# Minibinder mutants against a bacterial TRX domain protein

The target is a bacterial spermatogenesis-associated protein 20-like TRX domain-containing protein.

Target sequence: MKKLALLAFLAINLFAAEVAWNDTYEQAQAKAKKESKPLMVLITSEQCRWCRKFEATTLQDEDVITKLNTKFVSVHVTRDKSNYPKNLTAKMVPMHYFLNGEGKVIYSIPGYWPADDYQSILDDALRKTKK

Starting binder: DEGMSPEEQVRMAALLRRAIYAVLDRIREKYPKREAEAVYDYFSEAIKGEPSVATLRLRLRLAEKMLENGLDAFVFSDEDQ

Computed backbone of the complex, before any changes:
């Protein structure tokens, strides 16, 4: 009994320990359409101190990971290197886009946000997607 | 929503947009021009025509955090000079 509860606890934490990134924008958009979920597109660059901080802090938050993995389809793209729609501009990075299942931008925001703020951003994006 | 009538929501949204612009003006006064203009342009477009009081309240809170904590979270990498 205790070993099973400990394993379930560890498995829950390990399972929610990272965002379930899709490999490409095209795959993510297709999955978002199929599952009727909003698509979250994180745009970063290679020389971006705040992108690294976002990845190392906010994206490691258990509640953020759980919400992204259960309520969104997520993809990470590198500005000027990855294949993704050109209308998703990113003068500032990290940049966050939320699209509906048809690829229409519903919501966006630039910048590094700590976990509590990012939770509010995710909630607002969900509300706007569901009307 | 917060139990507001449609008329109250319109008035609150207008007040929140004015508050956001006031914060953006303060950002333009305090921070380097390139970064401040990018933030201003983003928020101006994001709040244009936005009807949701909840969204505008969030936008105001986020803008206030930028004013207080700086625009460092919006990195123009060295490659963007």
């Amino acid at each position: 009994m205790k070993k099973l509860a400990l394993l379930a606890f560890l498995a829950i934490n390990l399972f929610a320990a990272e965002v379930a990134w899709n490999d490409t924008y095209e795959q993510a958009q297709a999955k978002a359409k199929k599952e009727s979920k909003p698509l979250m597109v994180l745009i970063t660059s290679e020389q971006c101190r705040w992108c690294r901080k976002f990845e190392a802090t906010t994206l490691q938050d258990e509640d953020v990971i759980t919400k992204l993995n259960t309520k969104f389809v997520s993809v990470h793209v590198t500005r000027d290197k990855s294949n993704y729609p050109k209308n998703l501009t990113a003068k500032m990075v990290p940049m966050h886009y939320f699209l509906n299942g048809e690829g229409k931008v519903i919501y966006s925001i630039p910048g590094y946000w700590p976990a509590d703020d990012y939770q509010s951003i995710l909630d607002d994006a969900l509300r706007k997607t569901k009307k | 929503d917060e139990g507001m009538s449609p008329e109250e929501q319109v008035r609150m949204a207008a007040l929140l947009r004015r508050a956001i612009y006031a914060v953006l003006d303060r950002i333009r006064e305090k921070y380097p021009k390139r970064e401040a203009e990018a933030v201003y342009d983003y928020f101006s477009e994001a709040i244009k025509g936005e009807p949701s009081v909840a969204t505008l309240r969030l936008r105001l809170r986020l803008a206030e955090k930028m004013l207080e904590n700086g625009l460092d979270a919006f990195v123009f990498s060295d490659e963007d000079q």

All structures here are computed, and each effect on binding is a prediction from the modelled interface rather than a measurement.

## 1. Position 62

With histidine in place of Leu62, in the binder's third helix, predicted binding is much weaker. Leucine lies against the target's Trp113, Asp117 and Ile121. Histidine keeps Trp113 and reaches Ile109 but loses the other two, and its polar ring probably suits this largely hydrophobic patch poorly. The starting binder remains the parent sequence, the best design so far and the basis for the next mutant.

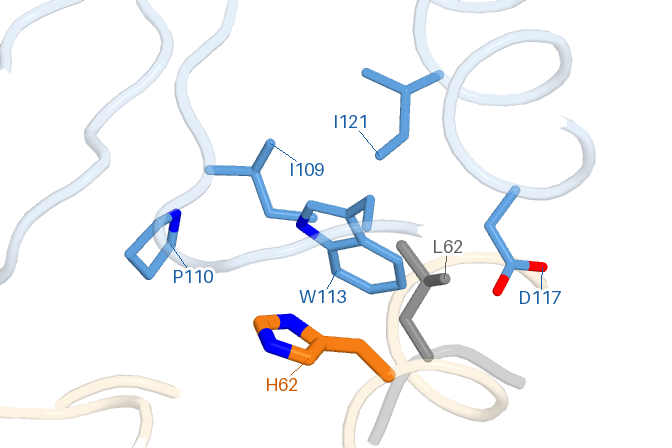
Histidine in place of Leu62 near the target's Ile109, Trp113 and Ile121, with the old side chain gray, the new one orange and target residues blue. Here and below, any dashes link polar atoms that lie close in one sampled model; the text goes by what most predictions agree on, which may be fewer bonds.

## 2. Position 58

Phenylalanine in place of Leu58, a turn earlier in the same helix, ranks far worse. The ring keeps the target's Ile121 but trades Ser120 and Asp124 for Ile109. The binder's Leu62 also slips off the target's Asp117 and Ile121, and its Met66 leaves Trp113, suggesting that the extra bulk unseats the helix.

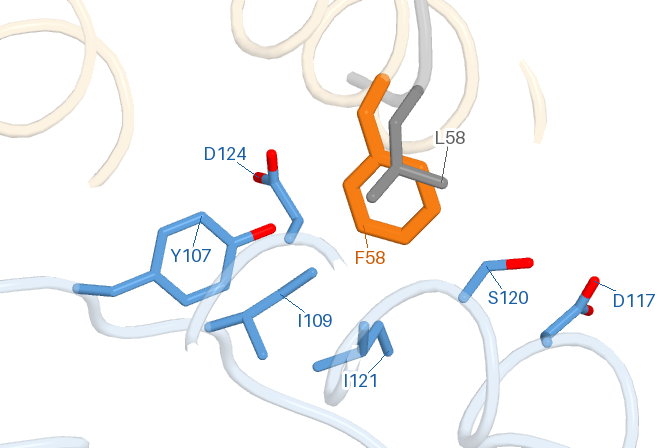
Phenylalanine in place of Leu58, with the target's Ile109, Ser120, Ile121 and Asp124.

## 3. Positions 39, 52, 54 and 72

This mutant has proline in place of Val39, threonine in place of Ser52, leucine in place of Ala54 and glutamate in place of Asp72. The predicted loss is large, and the binder cannot be placed reliably. In the parent sequence, Ser52 hydrogen-bonds to the target's Arg127 and Asp72 rests against its Trp50. Proline could distort the binder's second helix, but no single mutation can be blamed.

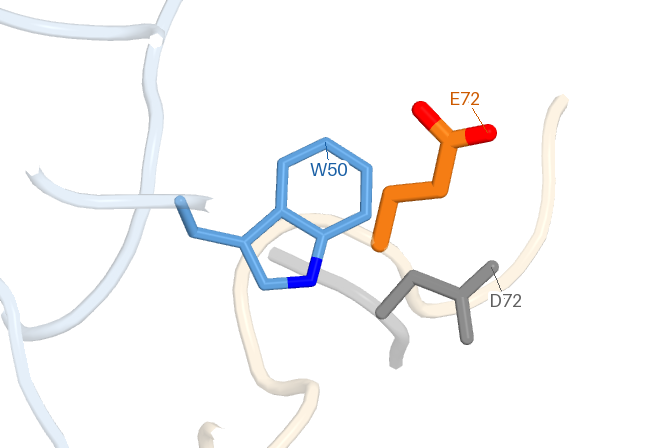
Glutamate in place of Asp72, with the target's Trp50.

## 4. Positions 54, 72, 74 and 76

Arginine in place of Ala54, glycine in place of Asp72, histidine in place of Phe74 and tyrosine in place of Phe76 together make predicted binding much stronger. The pose shifts, and the binder's C-terminal loop finds new partners.

Gly72 gives up the target's Trp50 and forms a backbone hydrogen bond with Tyr112. His74 leaves the target's Pro110, Gly111 and Trp113 for Cys48 and Val93, pairing with the Val93 backbone. Tyr76 moves from the target's Met92 to lie against Ser45, Arg79 and Val93, with hydrogen bonds to Ser45 and the Lys91 backbone. On the third helix, Arg54 leans on the target's Arg127 despite their like charges.

A better-anchored loop plausibly explains the gain, though no mutation is tested alone. All four carry forward as the new parent sequence.

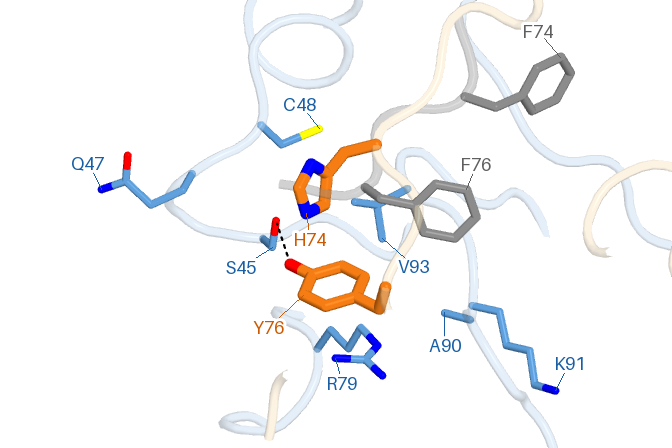
Histidine in place of Phe74 and tyrosine in place of Phe76 near the target's Ser45, Cys48, Arg79 and Val93, with the old binder laid onto the new pose.

## 5. Positions 46, 50, 58 and 74

Here the binder takes isoleucine in place of Ala46, arginine in place of Glu50, methionine in place of Leu58 and arginine in place of His74. It ranks far worse, and its position on the target is uncertain. Reversing the charge of the binder's Glu50 rules out its salt bridge with the target's Lys128. That may contribute, but the contacting residues Leu58 and His74 change too.

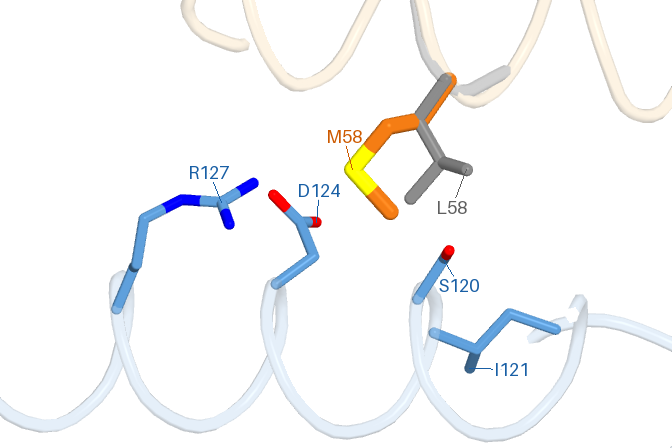
Methionine in place of Leu58, laid onto the parent pose beside the target's Ser120, Ile121 and Asp124.

## 6. Position 62

Isoleucine in place of Leu62 sharply reduces predicted binding and leaves no dependable model of the complex. In the parent sequence, leucine nestles among the target's Ile109, Trp113, Asp117 and Ile121. Isoleucine is similarly hydrophobic but branches closer to the backbone, so this site appears to need leucine's shape as well as its chemistry.

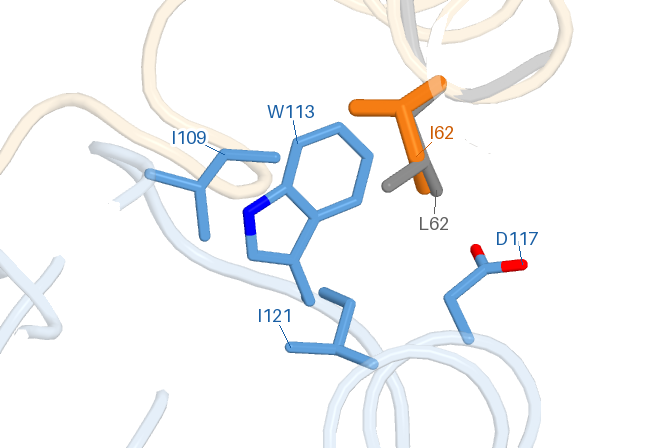
Isoleucine in place of Leu62, laid onto the parent pose beside the target's Ile109, Trp113, Asp117 and Ile121.

## 7. Positions 42, 59, 62 and 80

Alanine in place of Tyr42, histidine in place of Arg59, tyrosine in place of Leu62 and glutamate in place of Asp80 give a large predicted loss. Tyr42, on the second helix, covers the target's Met92, Met95 and Pro110 and bonds to nearby backbone, whereas alanine reaches only Pro110. His59 swaps a hydrogen bond with the target's Ser108 backbone for one with Tyr107, and Tyr62 loses Asp117. A new bond from the binder's Glu80 backbone to the target's Arg79 apparently cannot compensate.

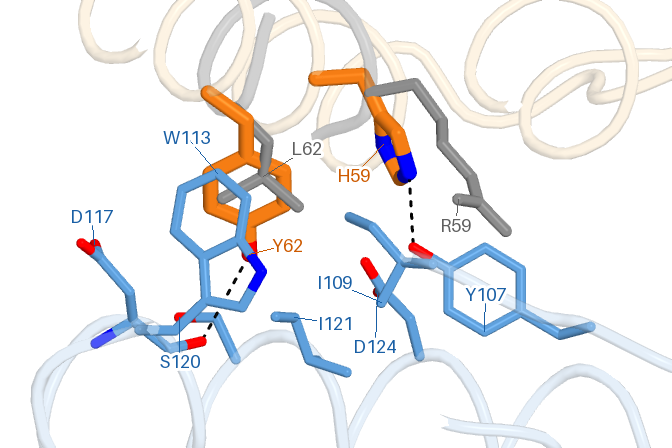
Tyrosine in place of Leu62 and histidine in place of Arg59, with the target's Tyr107, Ile109, Trp113 and Ile121.

## 8. Position 66

Predicted binding is weaker with valine in place of Met66, in the third helix. Methionine spans the target's Pro110 and Trp113, while the shorter valine touches only Trp113. Reach probably matters here, although contacts also rearrange around the binder's Tyr42.

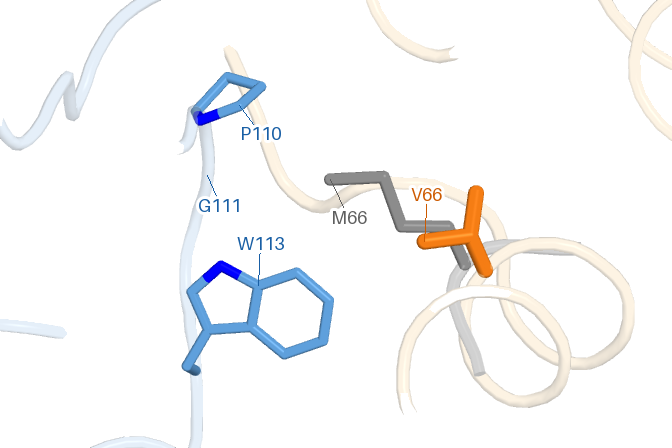
Valine in place of Met66, with the target's Pro110, Gly111 and Trp113.

## 9. Positions 50, 61, 71 and 76

With aspartate in place of Glu50, asparagine in place of Arg61, threonine in place of Leu71 and tryptophan in place of Tyr76, the binder ranks far worse. The shorter Asp50 no longer pairs with the target's Lys128, and neutral Asn61 loses the salt bridge to Asp117. Trp76 keeps its backbone bond to the target's Lys91 but loses the Ser45 hydrogen bond and the Val93 contact. Position 71 stays marginal, so the other mutations are likelier causes.

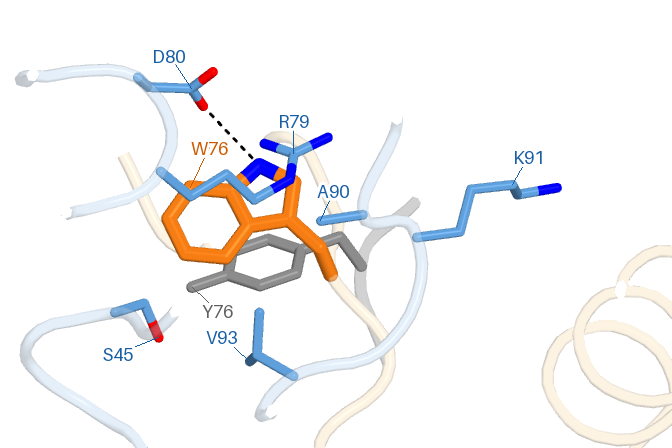
Tryptophan in place of Tyr76, with the target's Ser45, Arg79, Lys91 and Val93.

## 10. Positions 38, 39, 55 and 59

The mutations are methionine in place of Ala38, tyrosine in place of Val39, glutamine in place of Thr55 and asparagine in place of Arg59. Predicted binding is greatly reduced. Met38 adds contact with the target's Lys91, but Tyr39 leaves Met92. Gln55 loses threonine's hydrogen bond to the target's Asp124, and Asn59 seems too short to reach Tyr107 or the Ser108 backbone. Together these changes likely loosen the third helix.

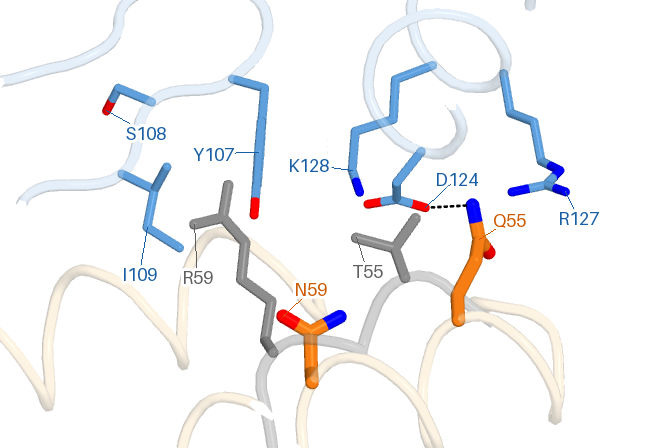
Glutamine in place of Thr55 and asparagine in place of Arg59, with the target's Tyr107, Ser108 and Asp124.

## 11. Positions 43, 50, 59 and 75

Isoleucine in place of Phe43, glutamine in place of Glu50, tyrosine in place of Arg59 and alanine in place of Val75 leave predicted binding far weaker. No trustworthy pose emerges, so the cause is unclear. The mutations remove the charge that pairs with the target's Lys128, replace the arginine that bonds to its Ser108 backbone, and shorten a side chain resting on its Met92.

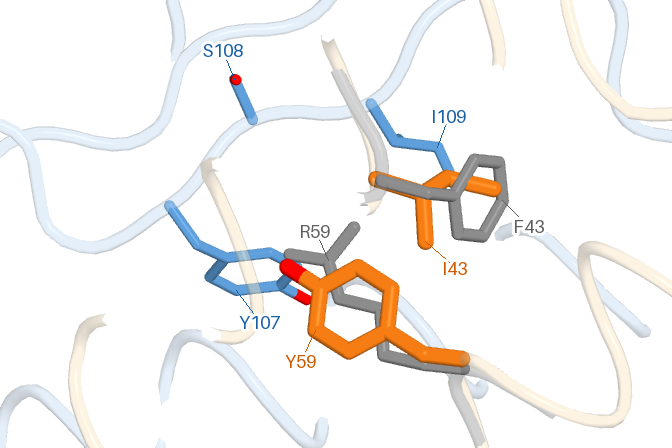
Tyrosine in place of Arg59 and isoleucine in place of Phe43, laid onto the parent pose beside the target's Tyr107, Ser108 and Ile109.

## 12. Positions 54, 59, 62 and 72

This mutant combines leucine in place of Arg54, glycine in place of Arg59, phenylalanine in place of Leu62 and tyrosine in place of Gly72. It ranks far below the parent sequence. Tyr72 spreads over the target's Trp50 and the stretch from Gly111 to Pro114, and Leu54 still touches Arg127. However, Phe62 loses the target's Asp117, and Gly59 makes no lasting contact and may destabilize the helix. Those costs could outweigh the added loop packing.

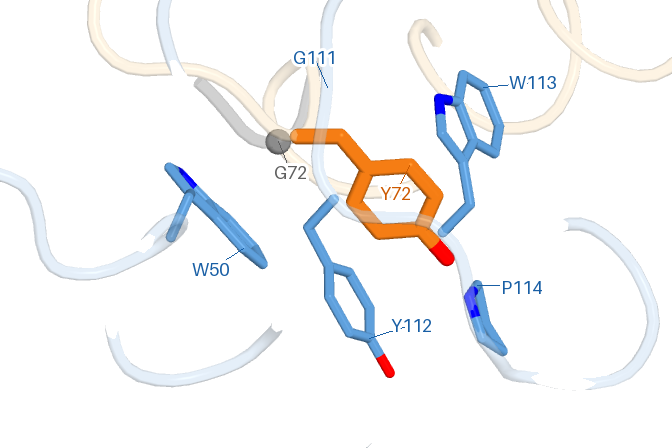
Tyrosine in place of Gly72, with the target's Trp50, Gly111, Tyr112, Trp113 and Pro114.

## 13. Position 52

Aspartate in place of Ser52, in the loop before the third helix, improves predicted binding. Serine only grazes the target's Lys128, whereas aspartate forms salt bridges with Arg127 and Lys131. Matching this positive patch is the likely benefit. The binder's Tyr42 also moves its hydrogen bonds to the target's Ser108, but similar shifts occur in mutants that rank worse. Asp52 joins the parent sequence.

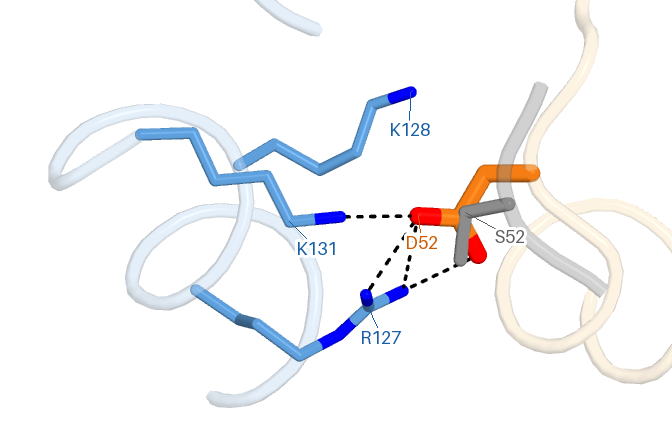
Aspartate in place of Ser52, with the target's Arg127, Lys128 and Lys131.

## 14. Positions 50, 55, 72 and 75

A large predicted loss follows from tyrosine in place of Glu50, asparagine in place of Thr55, isoleucine in place of Gly72 and tyrosine in place of Val75. The salt bridge to the target's Lys128 disappears, and Asn55 bonds to Asp124 but no longer to Arg127. Ile72 adds packing against the target's Trp50, Gly111 and Tyr112, while Tyr75 trades Lys91 for Met92. The lost polar contacts may matter more than the extra packing.

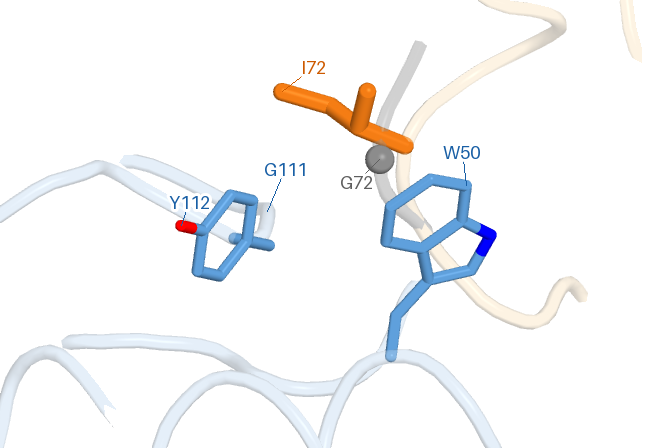
Isoleucine in place of Gly72, with the target's Trp50, Gly111 and Tyr112.

## 15. Position 39

With isoleucine in place of Val39, in the second helix, predicted binding is essentially unchanged. The larger side chain makes fuller contact with the target's Met92, as does the binder's Val75, while its Ala73 loses that contact. Packing seems merely redistributed, and the parent sequence keeps valine.

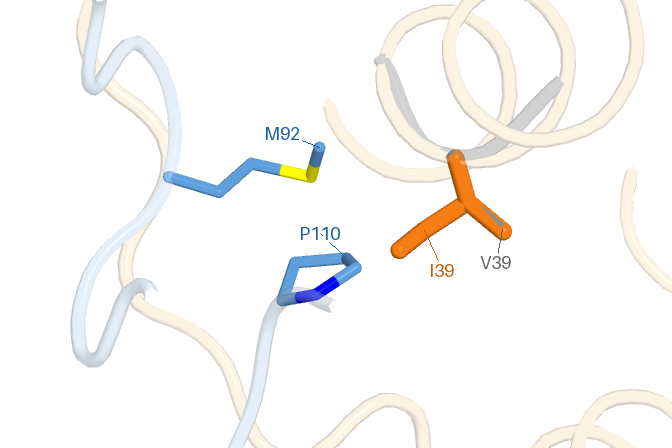
Isoleucine in place of Val39, with the target's Met92 and Pro110.

## 16. Positions 42, 50, 58 and 62

Histidine in place of Tyr42, arginine in place of Glu50, methionine in place of Leu58 and aspartate in place of Leu62 reduce predicted binding. His42 keeps the target's Ser108 and Pro110 but loses Met92, Met95 and Ile109. Arg50 finds no partner, and Met58 leaves the target's Ser120 for Tyr107 and Lys128. The binder's Asp62 bonds to the target's Tyr107 but loses Asp117 and Ile121. The contacts do not explain why this costs less than the single mutations at position 62.

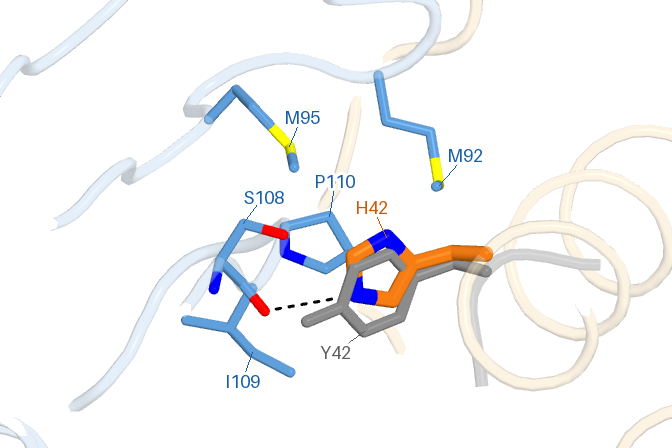
Histidine in place of Tyr42, with the target's Met92, Met95, Ser108, Ile109 and Pro110.

## The resulting design

The best design is mutant 13, which carries Asp52, Arg54, Gly72, His74 and Tyr76. It ranks far better than the starting binder, and its interface is predicted with confidence.

Final sequence: DEGMSPEEQVRMAALLRRAIYAVLDRIREKYPKREAEAVYDYFSEAIKGEPDVRTLRLRLRLAEKMLENGLGAHVYSDEDQ

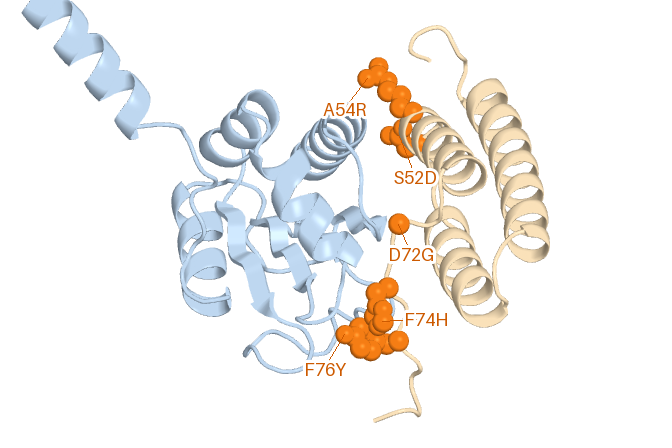
The final complex, with the target pale blue, the binder pale orange and side chains that differ from the start as orange spheres.

## What the predictions favor

Single mutations give the clearest guidance. On the binder's third helix, the predictions favor leucine at 58, against the target's Ser120 and Asp124, and leucine at 62, among Ile109, Trp113 and Ile121. They favor methionine's reach at 66, beside the target's Trp113, and aspartate at 52, facing Arg127 and Lys131. Position 39 accepts valine or isoleucine.

Evidence from combined mutations is less certain. It favors keeping the binder's Tyr42 across the target's Met92, Met95 and Ser108 to Pro110. It also supports these binder-to-target pairs: Glu50 with Lys128, Thr55 with Asp124 and Arg127, Arg59 with the Ser108 backbone, and Arg61 with Asp117. The loop residues Gly72, His74 and Tyr76, introduced together with Arg54, form backbone bonds to the target's Tyr112, Val93 and Lys91, and Tyr76 also bonds to Ser45.

The predictions argue against phenylalanine at 58, any tested replacement for Leu62, a short side chain at 66, and giving up salt bridges or hydrogen bonds in exchange for bulkier loop residues.